# Antibody variants against a YdhG-like domain-containing protein

The target was a bacterial YdhG-like domain-containing protein: MAENKTKATDASIDAYIASRANAQQAADCLVLMTLLEKLTQHAPKMWGPSIVGFDSYRYTYDSGRSGEAPLAGFAIRGRELVVYLSCEDNDEPLFAKLGKHKMSKSCLYFKQLADLDLSVLEQLIVNSIQSVKRRYG

The starting antibody Fv, numbered sequentially along each chain, was: VH: EVQLVQSGAEVKKPGASVKVSCKASGYDLTDDDPHWVRQAPGQGLEWIGGIDPDRDETFYRRKFQGRVTMTADTSTSTVYMELSSLRSEDTAVYYCAREGSTTGVIAYWGQGTLVTVSS VL: DVQVTQSPSSLSASVGDRVTITCRSSESGDPIFNENQLSWYLHKPGKAPQLLIYEVDTRASGVPDRFSGSGSGTDFTLTISSLQPEDFATYYCQQLYDYFRTFGQGTKVEIK

All structures and outcomes were computed rather than measured, with each effect drawn from a comparison of predicted interfaces.

## Heavy D31I and light I32P

Predicted binding after heavy D31I and light I32P was worse than that of the starting design, which remained the current lead. Heavy D31 had formed a salt bridge with target K100, and light I32 had rested against target N4, T6 and A69. The variant could not be placed reliably, so the lost charge and proline's backbone constraint were only possible causes.

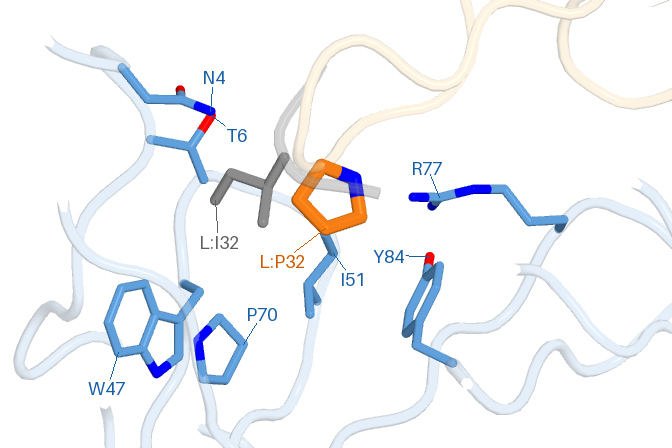
Light I32P overlaid on the earlier pose near target N4, T6 and P70, with the old side chain gray, the new one orange and target residues blue. In every panel, a dashed line is a polar contact in that particular model; the text counts only contacts that most of the models share.

## Heavy R55W

The heavy R55W variant was predicted to bind less tightly than the current lead. The arginine had lain against target K111, despite their like charges, and hydrogen-bonded to the backbone of target R79 and K111. Tryptophan probably could not reproduce those bonds, although its placement was uncertain.

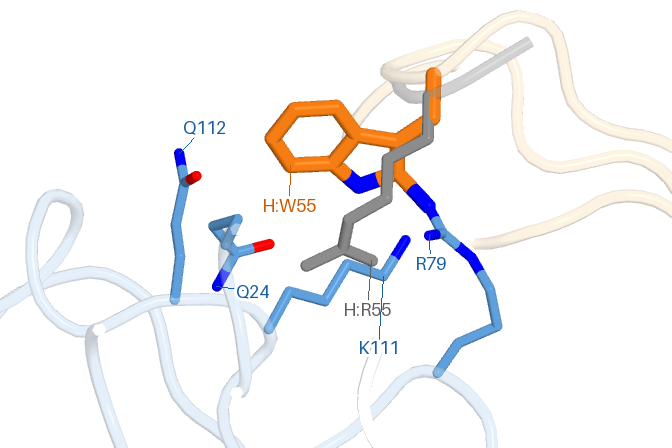
Heavy R55W beside target R79, K111 and Q112.

## Heavy T103S and light E35D

Modelled binding with heavy T103S and light E35D resembled that of the current lead, and neither change was kept. Serine gave up a hydrogen bond to target E80 and gained a backbone bond to target S104. The shorter aspartate lost packing and the bond to target Y109, but preserved the salt bridge to target R77 and the bond to target Y84.

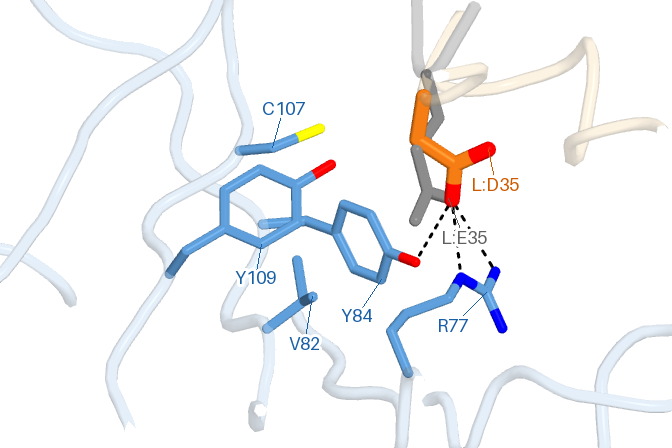
Light E35D with target R77, Y84 and Y109.

## Light I32H

Computed binding after light I32H was on par with that of the current lead. Histidine left isoleucine's partners, target N4, T6 and A69, to settle against target Y57 and Y59, hydrogen-bonding to Y57. These gains may have offset the losses, which extended to other light-chain residues. Isoleucine stayed.

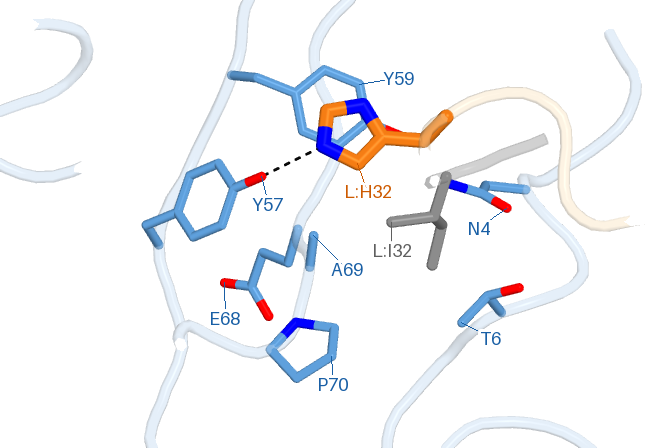
Light I32H among target N4, T6, Y57, Y59 and A69.

## Heavy D28T and light E35D

The design with heavy D28T and light E35D was predicted to bind about as tightly as the current lead and was set aside. Heavy position 28 made no stable target contact in either form. Light D35 retained only the salt bridge to target R77, suggesting that charge mattered more there than glutamate's reach.

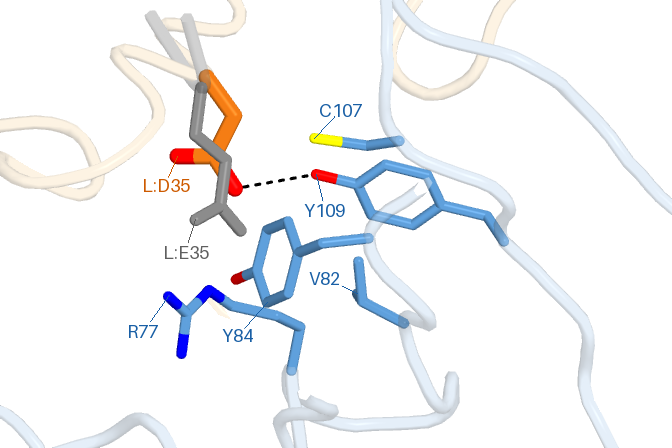
Light E35D near target R77, Y84 and C107.

## Light I32F and light E35D

Predicted binding with light I32F and light E35D was close to that of the current lead, which stood. Phenylalanine lay against target Y59, A69 and P70, a largely nonpolar patch suited to a ring, while aspartate again paired with target R77. Light position 32 appeared able to use alternative surfaces without a clear advantage.

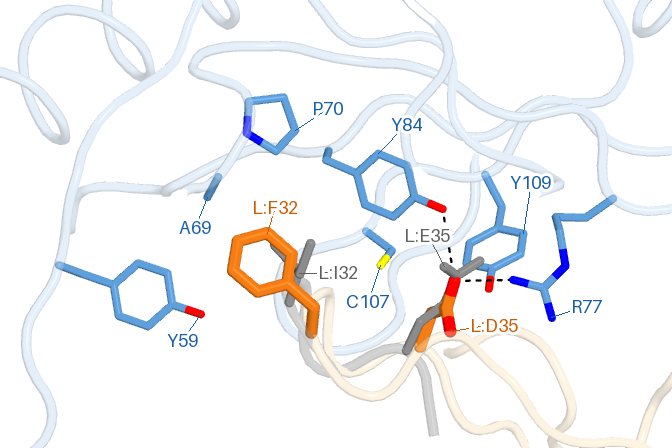
Light I32F and light E35D with target Y59, A69, P70, R77 and Y84.

## Heavy G100W

Predicted binding after heavy G100W was far worse than that of the current lead. The glycine backbone had hydrogen-bonded to target K102. No dependable arrangement emerged for the variant, but a bulky indole may have crowded or reshaped this part of CDR-H3.

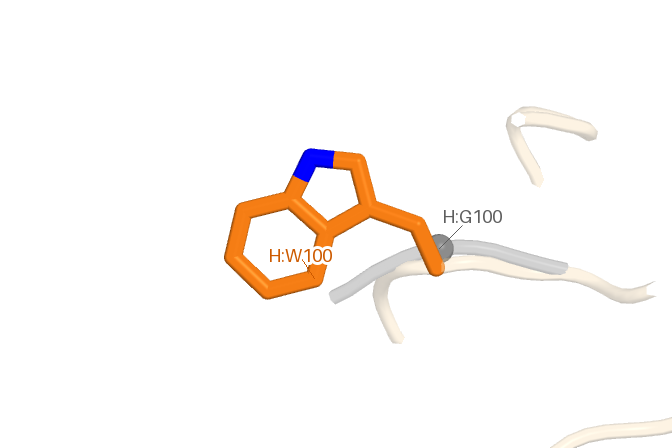
Heavy G100W overlaid on the earlier pose, with no target residue close enough to draw.

## Heavy G104R

The heavy G104R variant was predicted to bind more tightly than the current lead and replaced it. Glycine had made no lasting target contact. Arginine reached target E80, K102 and Y109, forming a salt bridge with E80 and a hydrogen bond with Y109. Heavy T103 surrendered its own bond to target E80, while heavy D33 and D52 gained salt bridges to target R79. The long, positive side chain plausibly helped by filling unused space beside an acidic residue on an otherwise largely basic surface.

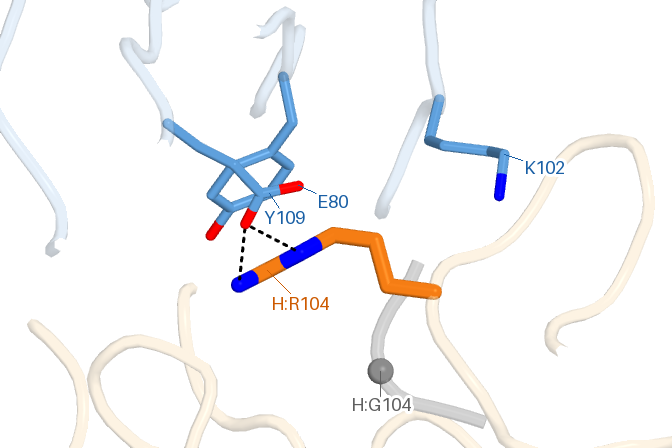
Heavy G104R with target E80, K102 and Y109, the old binder overlaid on the new pose.

## Heavy T103Q

Modelled binding by the heavy T103Q variant resembled that of the current lead, so threonine stayed. With heavy R104 present, T103 had offered only a backbone hydrogen bond to target K102. Glutamine merely grazed target K102 and M103, and a new salt bridge between heavy R55 and target D115 brought no evident net gain.

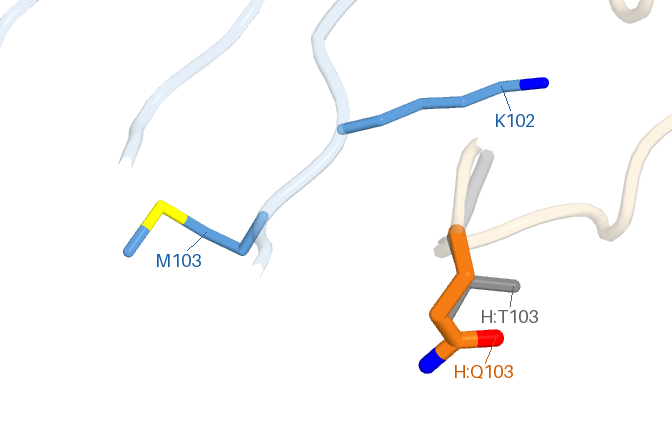
Heavy T103Q beside target K102 and M103.

## Heavy D28T and light P31E

Computed binding after heavy D28T and light P31E was better than that of the current lead, and both were carried forward. Heavy position 28 still had no steady partner. Light P31 had brushed target N4, whereas glutamate brushed target Y61 and R65. Heavy D33 and D52 lost their bridges to target R79. These contacts did not explain the gain, and neither change was tested alone.

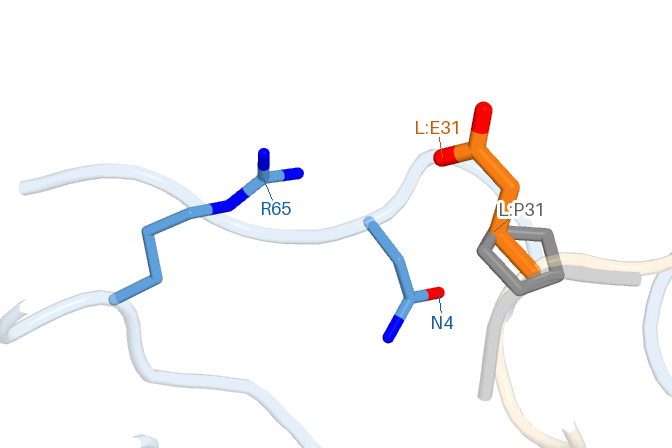
Light P31E with target N4 and R65.

## Light E31Y

The light E31Y variant was expected to bind about as tightly as the current lead and was not adopted. Tyrosine exchanged glutamate's glancing contacts for packing against target R77, while light D30 lost contacts with target T6 and I51. A negative charge at light position 31 therefore seemed unnecessary.

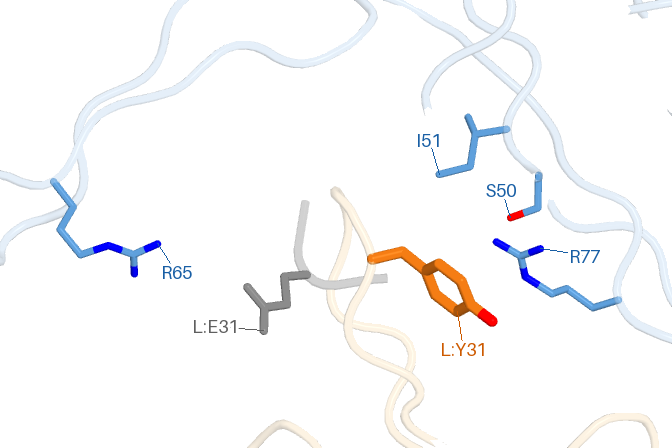
Light E31Y near target I51, R65 and R77.

## Light E35Y and light E55D

Predicted binding with light E35Y and light E55D trailed that of the current lead. Tyrosine leaned on target C107 and Y109 but lacked glutamate's salt bridge to target R77 and hydrogen bonds to target Y84 and Y109. Light D55 preserved the bond to target S104. The lost polar network at light position 35 was the likelier cause, although the paired changes left this unproven.

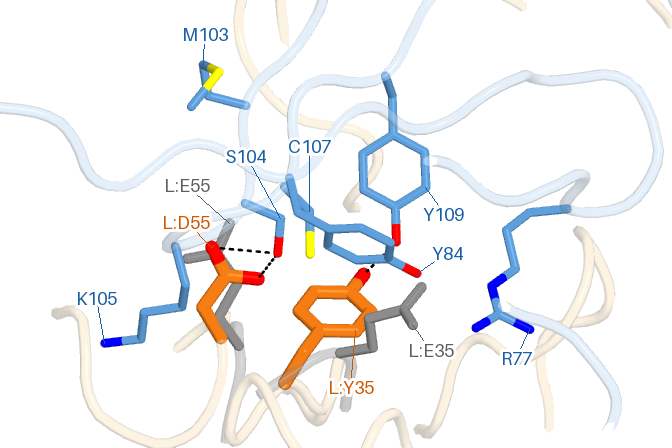
Light E35Y and light E55D with target R77, Y84, S104, K105 and Y109.

## Light D30G

Modelled binding after light D30G was level with that of the current lead, which was retained. Glycine lost aspartate's hydrogen bond to target T6 and its contact with target I51. Neighbouring light E31 may have compensated by engaging target N4 and K5, including a bond to the K5 backbone.

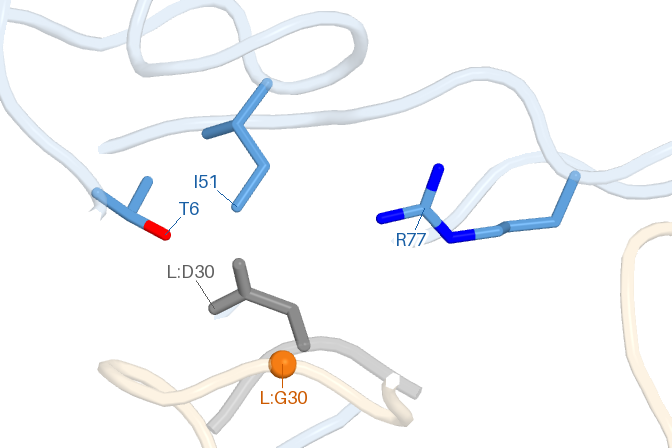
Light D30G near target T6, I51 and R77.

## Light Y99D

The light Y99D variant was predicted to form a tighter complex and became the current lead. This CDR-L3 tyrosine had only skimmed target E80. Aspartate fitted against target G78 and R79 and hydrogen-bonded to the R79 backbone. A short, negative acceptor apparently suited this arginine-flanked loop better than a large ring did.

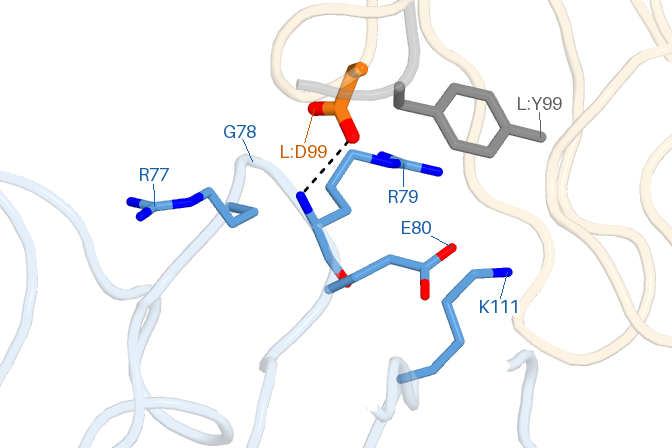
Light Y99D with target R77, G78, R79 and E80.

## Heavy G100E and heavy T103M

Computed binding with heavy G100E and heavy T103M resembled that of the current lead, and neither was kept. Both positions maintained their backbone hydrogen bonds to target K102, and neither new side chain found a partner. Target R79 gained a salt bridge with light D99 but lost its packing with heavy E57.

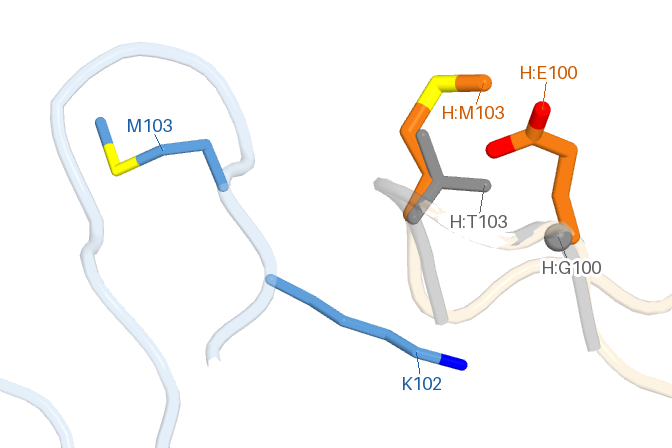
Heavy G100E and heavy T103M with target K102 and M103.

## Heavy G100S

The heavy G100S variant was predicted to bind about as tightly as the current lead and was set aside. The backbone bond to target K102 survived, although heavy R104 lost its salt bridge to target E80. Glycine thus seemed dispensable, and the earlier tryptophan penalty more likely reflected bulk.

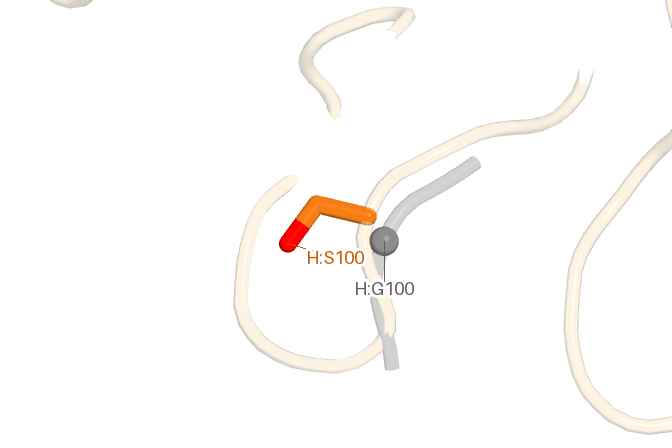
Heavy G100S, with no target residue near enough to show.

## Heavy T103S

Predicted binding after heavy T103S was on par with that of the current lead, which stayed unchanged. Serine kept threonine's backbone bond to target K102. Together with the glutamine and methionine designs, this suggested that the side chain at heavy position 103 contributed little.

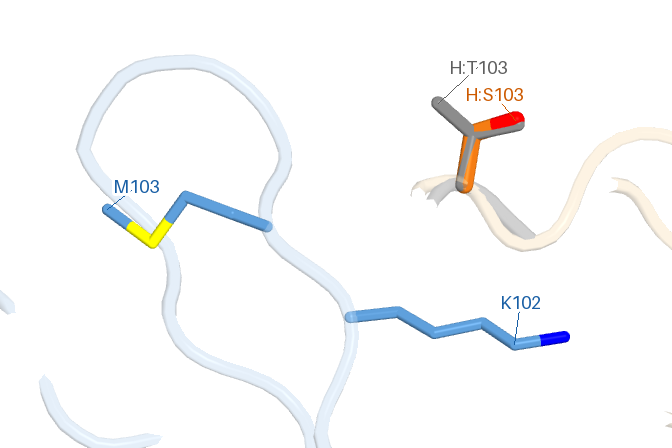
Heavy T103S beside target K102 and M103.

## Heavy D28T and G104R with light P31E and Y99D

The best design overall combined heavy D28T and G104R with light P31E and Y99D. Its interface was modelled with confidence, and its predicted binding was far better than that of the start.

Its sequence was: VH: EVQLVQSGAEVKKPGASVKVSCKASGYTLTDDDPHWVRQAPGQGLEWIGGIDPDRDETFYRRKFQGRVTMTADTSTSTVYMELSSLRSEDTAVYYCAREGSTTRVIAYWGQGTLVTVSS VL: DVQVTQSPSSLSASVGDRVTITCRSSESGDEIFNENQLSWYLHKPGKAPQLLIYEVDTRASGVPDRFSGSGSGTDFTLTISSLQPEDFATYYCQQLYDDFRTFGQGTKVEIK

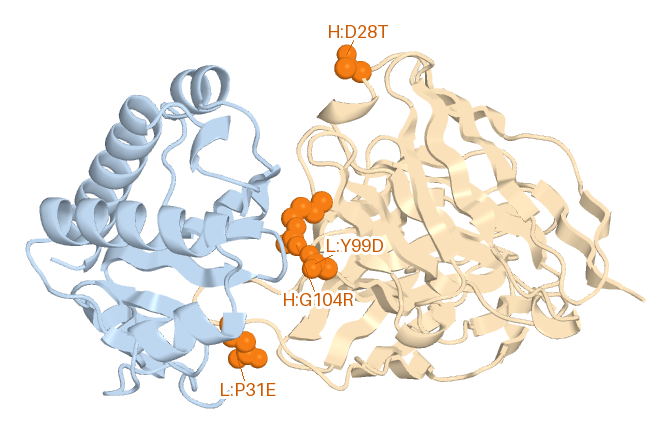
The whole final complex, with the target pale blue, the binder pale orange and side chains that differ from the start as orange spheres.

## What the predictions favored

The predictions favored an acidic binder facing the target's lysines and arginines. In the final model, heavy D32 and E99 paired with target K102, heavy D33 and D52 with target K111, heavy D54 with target K100, heavy E57 with target R79, and light D57 with target K105, although none of these acids was varied. Light F33, also unvaried, supplied aromatic packing against target I51, P70 and Y84.

The clearest preferences were for arginine over glycine at heavy 104, reaching target E80 and Y109, and aspartate over tyrosine at light 99, against target G78 and R79. Heavy T28 and light E31 were favored as a pair, for unclear reasons. Either acid served at light 35 opposite target R77, while heavy 103 and light 30 to 32 tolerated some variety.

The predictions argued against tryptophan at heavy 55 and especially at heavy 100, where smaller or more flexible residues kept the backbone bond to target K102. They also disfavored heavy D31I with light I32P, and light E35Y with light E55D, each a pair that removed an acid facing a basic target residue.